How a Nanobody Meets a Bacterial Transposase: Reading an Interface One Change at a Time

The target is a transposase from Bacteria, possibly only one domain of it: MSKYDNMIERNRKVSEEKISRAKSAIREMIEDEEKVTIPKLMKKTGLSRGFFYKNATVRKEIDRALDLQAGMVDSKRKILDLAMENRIELLEKTIKELKKENMELKQQNEKQQKLLNKRNLSILKS
The binder is a nanobody, and this is the starting design: QVQLVESGGGSVQAGGSLRLSCAASGNVEDIELVGWFRQAPGKEREGVAALSKWFSSTYYADSVKGRFTVSLDNAKNTVYLQMNSLKPEDTALYYCAADESLNPLGWPSSSNYAYWGQGTQVTVSA

A model of the two together, with the target as the first chain:
Amino acid sequence: MSKYDNMIERNRKVSEEKISRAKSAIREMIEDEEKVTIPKLMKKTGLSRGFFYKNATVRKEIDRALDLQAGMVDSKRKILDLAMENRIELLEKTIKELKKENMELKQQNEKQQKLLNKRNLSILKS
Amino acid sequence: QVQLVESGGGSVQAGGSLRLSCAASGNVEDIELVGWFRQAPGKEREGVAALSKWFSSTYYADSVKGRFTVSLDNAKNTVYLQMNSLKPEDTALYYCAADESLNPLGWPSSSNYAYWGQGTQVTVSA
Repeated sequence: MSKYDNMIERNRKVSEEKISRAKSAIREMIEDEEKVTIPKLMKKTGLSRGFFYKNATVRKEIDRALDLQAGMVDSKRKILDLAMENRIELLEKTIKELKKENMELKQQNEKQQKLLNKRNLSILKS
Repeated sequence: QVQLVESGGGSVQAGGSLRLSCAASGNVEDIELVGWFRQAPGKEREGVAALSKWFSSTYYADSVKGRFTVSLDNAKNTVYLQMNSLKPEDTALYYCAADESLNPLGWPSSSNYAYWGQGTQVTVSA
């Protein structure tokens, strides 16, 4: 095996080790529900700013982590939105029922008022 | 530590244009999300526009889509808000905000931004 081949293998192992450290830090931040920032990743891993921007594998892992965080927030928002929509629907139903009852009570009041007026008129003519 | 200084505010007639500038200094390399907010008297502060450096993407409130454009000049560490077709409803104190988070989800919420400018007044007369 040539010196050139040995150099390539060592560079590959170093790159894989750096990627492994980055993946572990990203996973830890997701599990801890931390904001994902480059300064925190640099601090946790000892890796340079350029590494996170330029390494395709690590960049994909960061994007995947951000998608997971967005999905978790979106799921919580959907649940809250559904609960709110159900409450609005219930209130709208209640309003509709109260309006119907109010109309029926108004009609009953009008009938009773007419009956009272008719009785009062009968008393006066007698 | 990041300092933000807004400029470019002023008075214009409806239909006019203004360009706001947000000059950043300090550890500007850590900033990944920049947002523009506004607050009219008696109203809550609202997110207007944002720019994500990680995704190279921009976000806008529905009320300003098509009229406002956020952009970045990396050489000057300055973010701009180009405001066209201004309406009296756009009258407000405009703030620049910045954060280290890679995740642009929640960009309209002021609680997601660590650094804030002092604001620049925009007044649009009928």

Residues are numbered sequentially along each chain as shown, not by an antibody numbering scheme. The structures and the outcomes below are all computed; no measurement confirms which way any change moves binding.

The site on the target is a short loop, Lys35 to Thr37, followed by helical residues running from Ile38 to Ala70. It is mixed in character. Ile38, Phe52, Tyr53, Ile62, Leu66 and Ala70 offer greasy or aromatic surface, Lys35, Arg49 and Arg59 carry positive charge, and Asp63 and Asp67 carry negative charge.

The starting nanobody meets this site with all three of its variable loops. In CDR1, Asp30 forms a salt bridge with target Arg49 and Glu32 hydrogen-bonds to target Tyr53. In CDR2, Trp54 lies against Ile38, Tyr53, Arg59 and Ile62, while Phe55 touches Leu66. In CDR3, Asp99 pairs with Lys35, Leu102 sits among Val36, Ile38 and Leu66, and Leu105 rests on Ala70. This design is the first reference. Each candidate is compared with the reference of the moment, and replaces it only if it scores above it.

The first candidate carries two changes, Trp54Tyr in CDR2 and Asp99Trp in CDR3. It scores far below the reference, which stays. In the reference, Trp54 covers a broad patch of the target and its side chain hydrogen-bonds to Asp63, while Asp99 pairs with Lys35. The candidate's pose is too uncertain to read new contacts from. Losing the negative charge opposite Lys35 may hurt, but with two changes made together neither can be singled out.

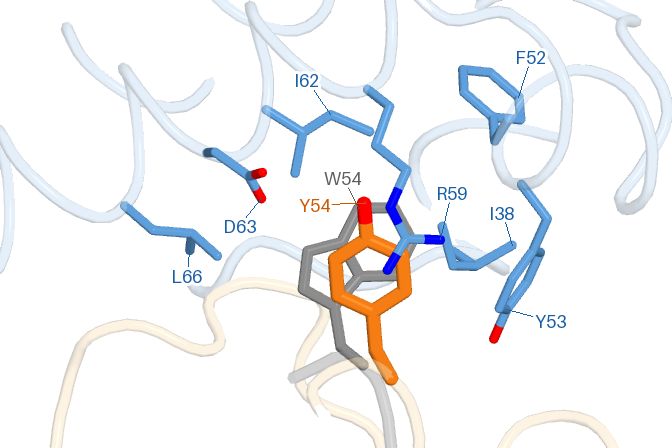
Close-up of Trp54Tyr laid onto the earlier design's pose, with the old side chain in gray, the new one in orange and target residues including Ile38, Tyr53, Arg59 and Asp63 in blue. Throughout, dashed lines are the polar contacts of just the one model drawn; the description keeps to bonds found in a majority of the models.

Another candidate pairs Glu29Thr in CDR1 with Leu105Arg in CDR3. The calculation favors it, and both changes carry forward into a new reference. Thr29 still touches target Arg49 but gives up a backbone hydrogen bond to it. Arg105 rests on Ala70, as Leu105 did. A positive side chain may suit a helix that also bears Asp63 and Asp67, though no salt bridge is modelled here, and the gain belongs to the pair rather than to either change.

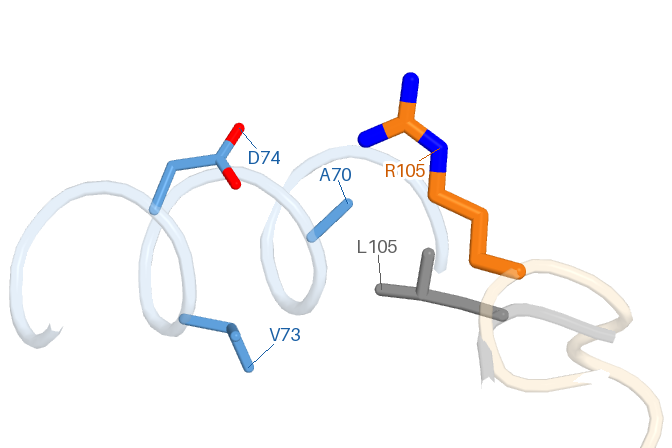
Close-up of Leu105Arg, with target residues Ala70, Val73 and Asp74 drawn.

Asp30Ile, in CDR1, comes next. This candidate scores below the reference and is set aside. Asp30 touches target Pro39 and forms a salt bridge with Arg49; Ile30 keeps the first contact and cannot make the second. Binder Glu32 picks up a salt bridge with Arg49 in the new model, yet the score still falls. The likely reason is that an uncharged side chain wastes a place beside a positive one.

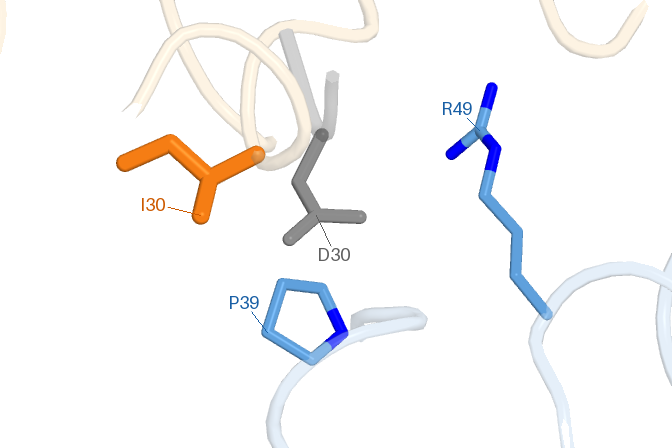
Close-up of Asp30Ile, with target residues Pro39 and Arg49 drawn.

In CDR3, Leu102Ile swaps one greasy side chain for another of the same size. Even so, the calculation disfavors it, and Leu102 remains. The contacts do not explain this: Ile102 keeps its backbone hydrogen bond with Val36 and its place against Val36 and Ile38, and even adds Leu66. Perhaps the different branching of isoleucine fits less well, but that is only a guess from shape.

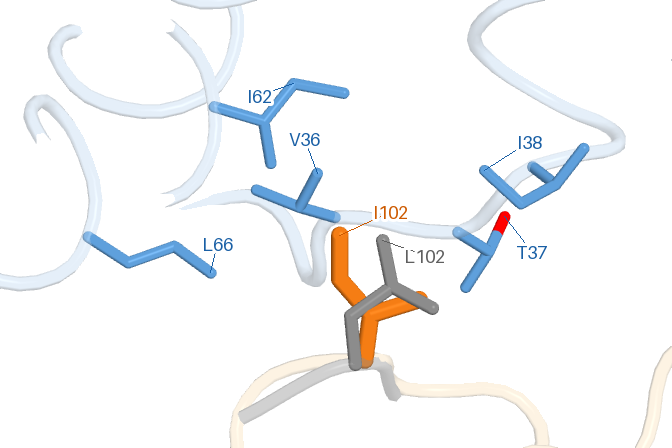
Close-up of Leu102Ile, with target residues Val36, Thr37, Ile38, Ile62 and Leu66 drawn.

The CDR2 change Phe55Arg replaces an aromatic ring with a long, positive side chain. Its score is level with the reference, so Phe55 is kept. Phe55 lies against target Asp63 and Leu66, whereas Arg55 forms salt bridges with Asp63 and Asp67. One kind of contact appears to pay for the other, which is plausible where greasy and acidic residues sit side by side.

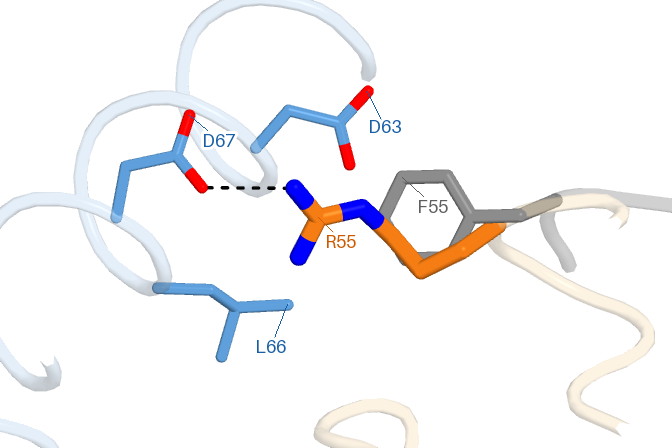
Close-up of Phe55Arg, with target residues Asp63, Leu66 and Asp67 drawn.

Trp54Met returns to the CDR2 tryptophan, this time on its own. The candidate comes out even with the reference, which does not change. Met54 loses the backbone hydrogen bond to Arg59 and the side-chain bond to Asp63, but it still covers Ile38, Tyr53, Arg59 and Ile62 and also reaches Phe52. Methionine is long and greasy, which may be why it can stand in for much of the tryptophan's contact.

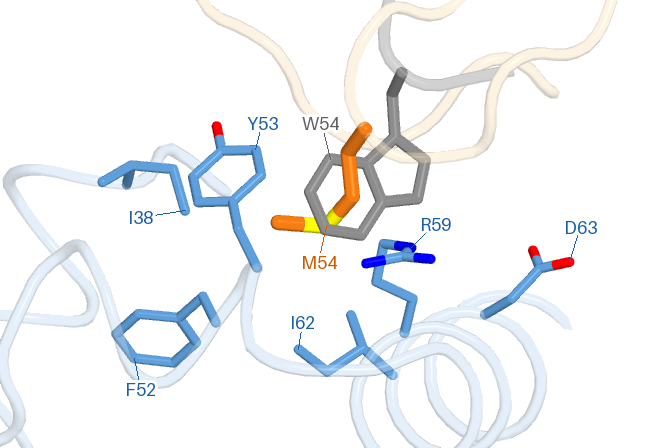
Close-up of Trp54Met, with target residues Ile38, Phe52, Tyr53, Arg59, Ile62 and Asp63 drawn.

Asn103Glu puts a negative charge into CDR3. This candidate scores above the reference and becomes the new one, so Glu103 is carried forward. The side chain itself explains little: Asn103 touches Leu66, and Glu103 only grazes Leu66 and Ala70. Elsewhere, binder Glu32 gains a salt bridge with Arg49 and Trp54 reaches Phe52, while Leu102 lets go of Val36. The added charge pairing in CDR1 may contribute, but the link to position 103 is indirect.

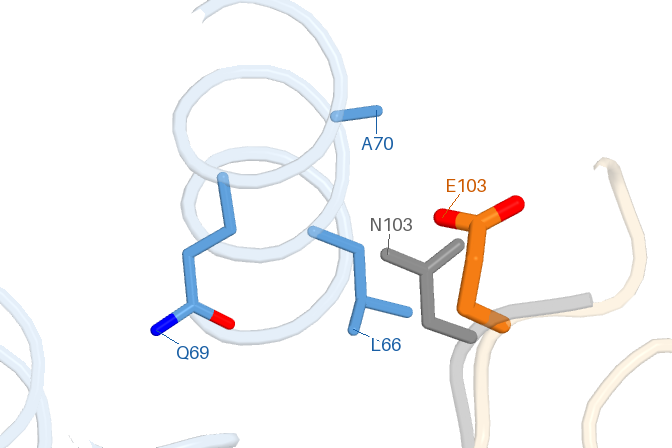
Close-up of Asn103Glu, with target residues Leu66, Gln69 and Ala70 drawn.

Two CDR3 changes, Asp99Ser and Arg105Leu, arrive together in the following candidate. It falls far below the reference and is dropped. In the current reference, the side chain of Arg105 hydrogen-bonds to the backbone of Leu66 and forms a salt bridge with Asp67; Asp99 makes only a marginal contact with Lys35. The new pose cannot be read with confidence. Leucine cannot pair with Asp67, which may matter, but the two changes are not separated here.

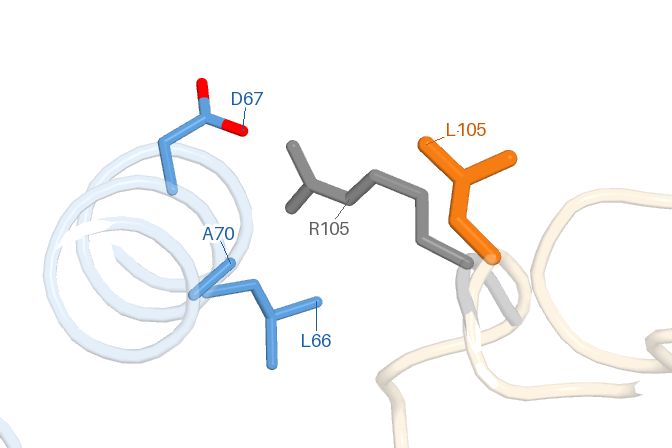
Close-up of Arg105Leu laid onto the earlier design's pose, with target residues Leu66, Asp67 and Ala70 drawn.

Glu100Met, also in CDR3, exchanges a charged side chain for a greasy one. The calculation sees no real difference, and Glu100 stays. Glu100 touches Thr37 on the target; Met100 touches Pro39 instead, and Arg105 loses its hydrogen bond to the backbone of Leu66. Since Glu100 makes no salt bridge, its charge is probably not doing much work.

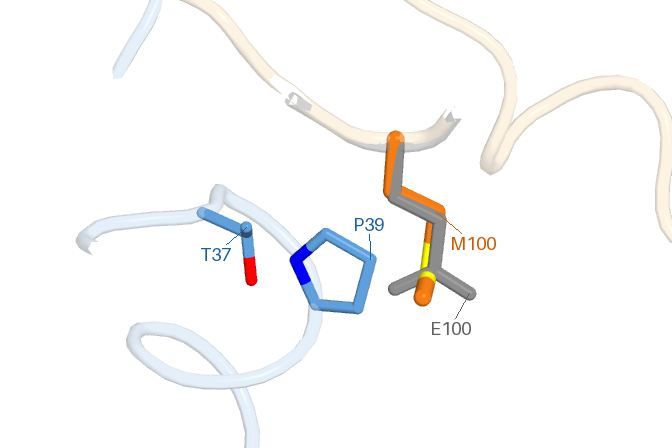
Close-up of Glu100Met, with target residues Thr37 and Pro39 drawn.

A further pair, Trp54Phe in CDR2 and Leu102Tyr in CDR3, changes two side chains that both touch Ile38. It is strongly disfavored by the calculation, and the reference holds. Trp54 spans Ile38, Phe52, Tyr53, Arg59 and Ile62 and hydrogen-bonds to Asp63; Leu102 sits against Ile38 and Leu66. No reliable contacts can be given for the replacements. Phenylalanine is smaller than tryptophan and cannot make its side-chain hydrogen bond, while tyrosine is bulkier than leucine, so either change could be at fault.

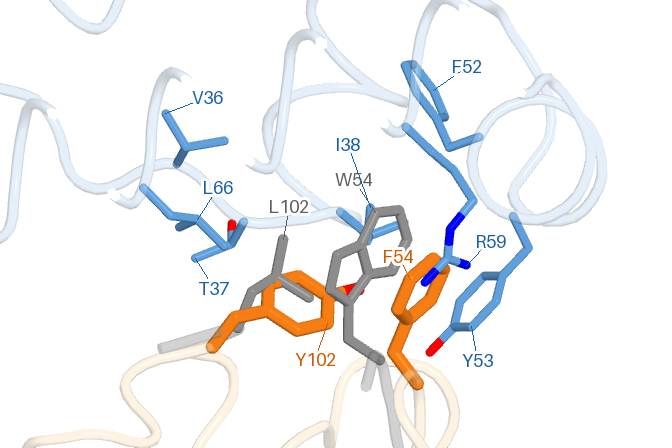
Close-up of Trp54Phe and Leu102Tyr laid onto the earlier design's pose, with target residues including Val36, Ile38, Phe52, Tyr53 and Leu66 drawn.

Leu102Phe tests position 102 alone. The score drops far below the reference, and Leu102 is retained. Its contacts with Ile38 and Leu66 have no dependable counterpart in the new model. A bulky aromatic ring may simply be too large for the space that leucine fills.

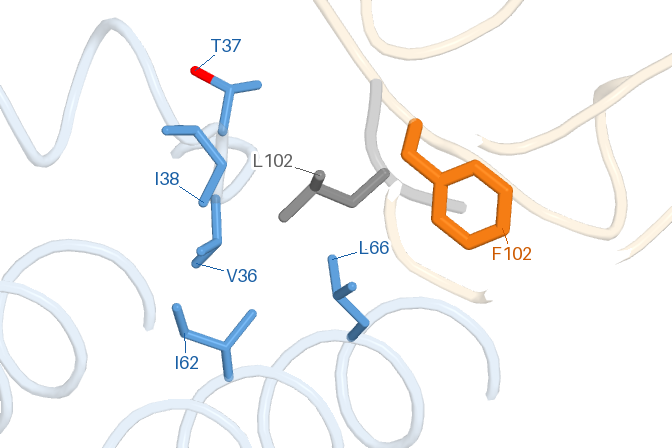
Close-up of Leu102Phe, with target residues Val36, Thr37, Ile38, Ile62 and Leu66 drawn.

With Glu103Lys, the charge at position 103 in CDR3 is reversed. The result is far below the reference, so Glu103 stays. Lys103 lies near target Lys35, and two positive charges repel, which is a reasonable explanation. Neighboring Pro104 gains contact with Leu66 and Ala70, and Arg105 pairs with Asp74, but these gains do not rescue the score. Glu32 meanwhile loses its contact with the Tyr53 ring.

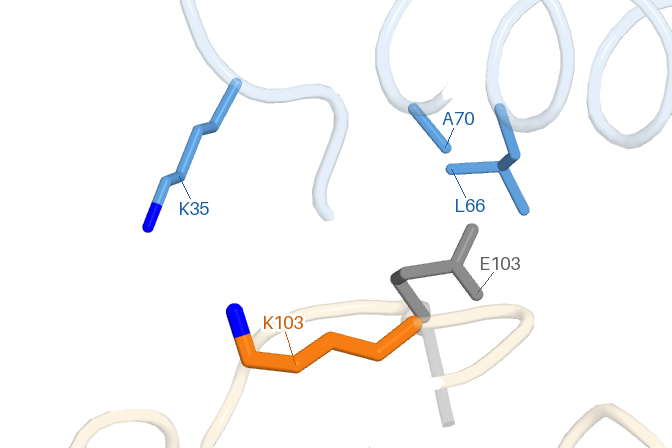
Close-up of Glu103Lys, with target residues Lys35, Leu66 and Ala70 drawn.

Trp54Leu is a single change in CDR2. It scores far below the reference and is not kept. The broad contact of Trp54, its backbone hydrogen bond to Arg59 and its side-chain bond to Asp63 are replaced by a pose too uncertain to interpret. Leucine is greasy but much smaller than tryptophan, and shorter than the methionine that held level in an earlier reference, so lost reach is a likely cause.

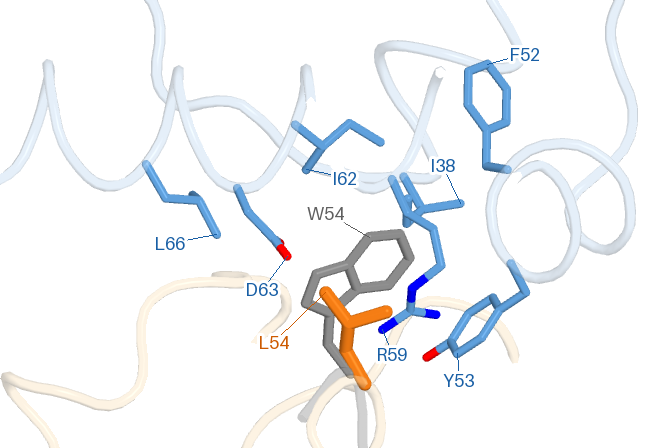
Close-up of Trp54Leu laid onto the earlier design's pose, with target residues including Ile38, Phe52, Tyr53, Arg59 and Asp63 drawn.

The same Trp54Leu then appears with Asp30Asn in CDR1. This candidate, too, is far below the reference. Asparagine resembles aspartate in size but has no charge to offer Arg49. The pose is again unclear, and because Trp54Leu is heavily disfavored by itself, the result says little about Asn30.

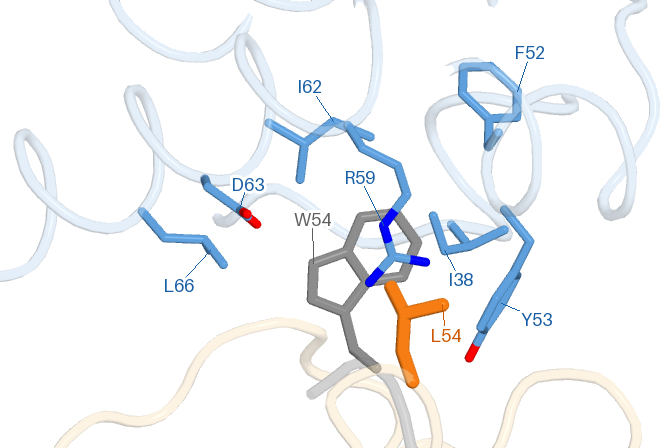
Close-up of Trp54Leu, from the candidate that also carries Asp30Asn, laid onto the earlier design's pose, with target residues including Ile38, Tyr53, Ile62 and Asp63 drawn.

Arg105Val isolates the CDR3 arginine. The calculation disfavors it by a wide margin, and Arg105 remains. The arginine's hydrogen bond to the Leu66 backbone and its salt bridge with Asp67 both vanish, and Val105 finds no lasting contact with the target. Glu103 gains a salt bridge with Lys35, which is not enough to compensate. A short, uncharged side chain probably cannot replace what arginine offers an acidic partner.

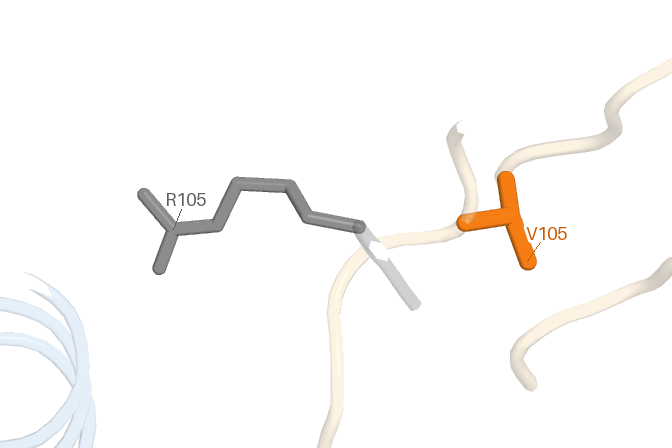
Close-up of Arg105Val, with the earlier binder laid onto the new pose and no target residue near enough to be drawn.

Lys53Ser, in CDR2, alters a residue at the edge of the interface. Its score lies far below the reference, and Lys53 is kept. The local contacts do not explain the size of this drop: Lys53 only brushes target Tyr53, and Ser53 touches it more firmly. The losses are elsewhere, in the Asp30 salt bridge with Arg49 and the Arg105 hydrogen bond to Leu66, and may account for part of it.

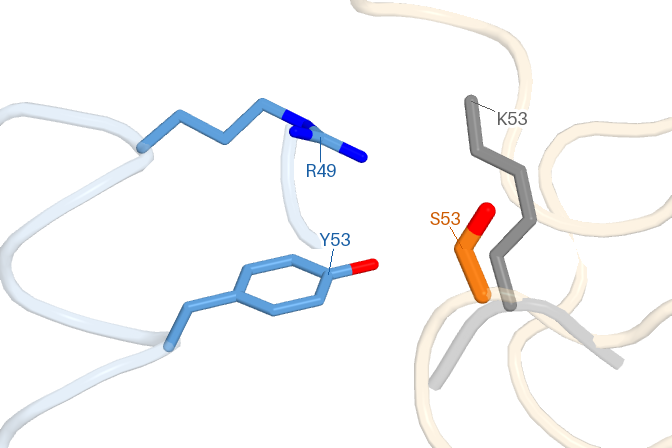
Close-up of Lys53Ser, with target residues Arg49 and Tyr53 drawn.

Glu32Val in CDR1 joins Trp54Tyr in CDR2 in another double candidate. It ends far below the reference, and neither change is adopted. Glu32 forms a salt bridge with Arg49 and hydrogen-bonds to Tyr53, and valine's side chain can do neither. The new pose is not trustworthy, and the shares of the two changes cannot be told apart.

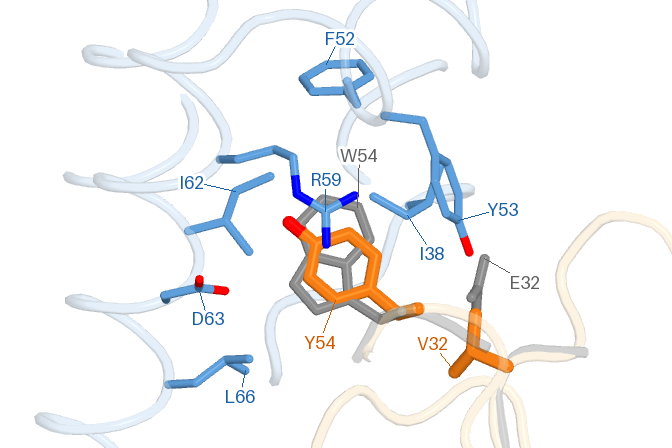
Close-up of Trp54Tyr and Glu32Val laid onto the earlier design's pose, with target residues including Phe52, Tyr53, Arg59 and Asp63 drawn.

Ser101Pro places a proline in the middle of CDR3. The candidate scores far below the reference, so Ser101 stays. Ser101 has only slight contact with Lys35 and Thr37, too little to explain the fall, and the new pose is unclear. Proline's rigid ring may disturb the loop that positions Leu102 and Arg105.

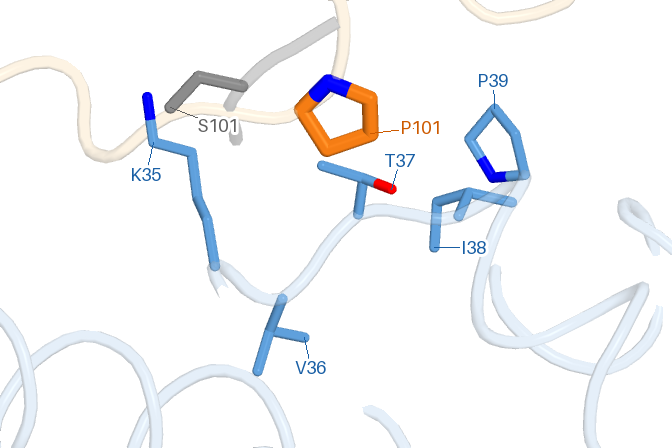
Close-up of Ser101Pro laid onto the earlier design's pose, with target residues Lys35, Val36, Thr37, Ile38 and Pro39 drawn.

The overall best is therefore the reference with Glu29Thr, Leu105Arg and Asn103Glu, which scores far above the starting design, with moderate confidence in its modelled interface: QVQLVESGGGSVQAGGSLRLSCAASGNVTDIELVGWFRQAPGKEREGVAALSKWFSSTYYADSVKGRFTVSLDNAKNTVYLQMNSLKPEDTALYYCAADESLEPRGWPSSSNYAYWGQGTQVTVSA

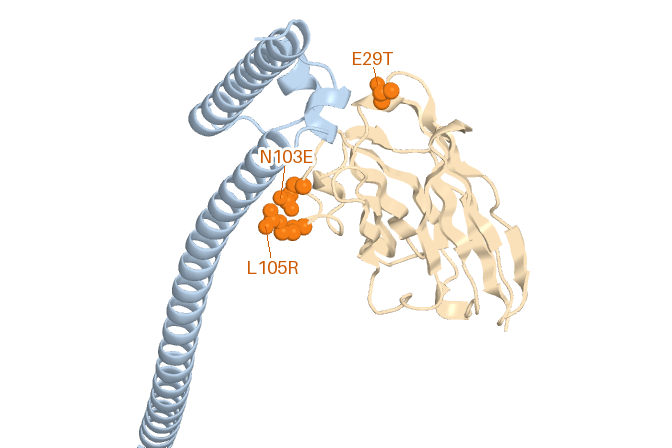
The whole final complex, with the target in pale blue, the binder in pale orange and the side chains that differ from the start shown as orange spheres.

What does this target want from a binder? The predictions favor a large, greasy side chain at position 54, set against Ile38, Tyr53, Arg59 and Ile62. Tryptophan serves, methionine matches it in an earlier reference, and leucine falls far short; tyrosine and phenylalanine fail only in company with other changes, so their own effects stay open. At position 102 they favor leucine itself, beside Ile38 and Leu66. Isoleucine is worse and phenylalanine much worse, so greasiness alone is not enough.

Charge matters around this core. Position 105 favors arginine, which can reach Asp67 and the Leu66 backbone; valine there is far worse. Position 30 favors aspartate facing Arg49 over isoleucine. Glu32 appears useful against Arg49 and Tyr53, but its replacement is tested only alongside a change at Trp54. Position 103 favors glutamate over asparagine and strongly over lysine, so a positive charge near Lys35 is best avoided.

Other positions are more tolerant, or less understood. Phenylalanine and arginine score alike at 55, as do glutamate and methionine at 100. Lys53 and Ser101 touch the target little, yet serine at 53 and proline at 101 are both strongly disfavored, a reminder that a residue with few contacts is not always free to change. Positions 29 and 99 change only in pairs, so their separate contributions remain unknown.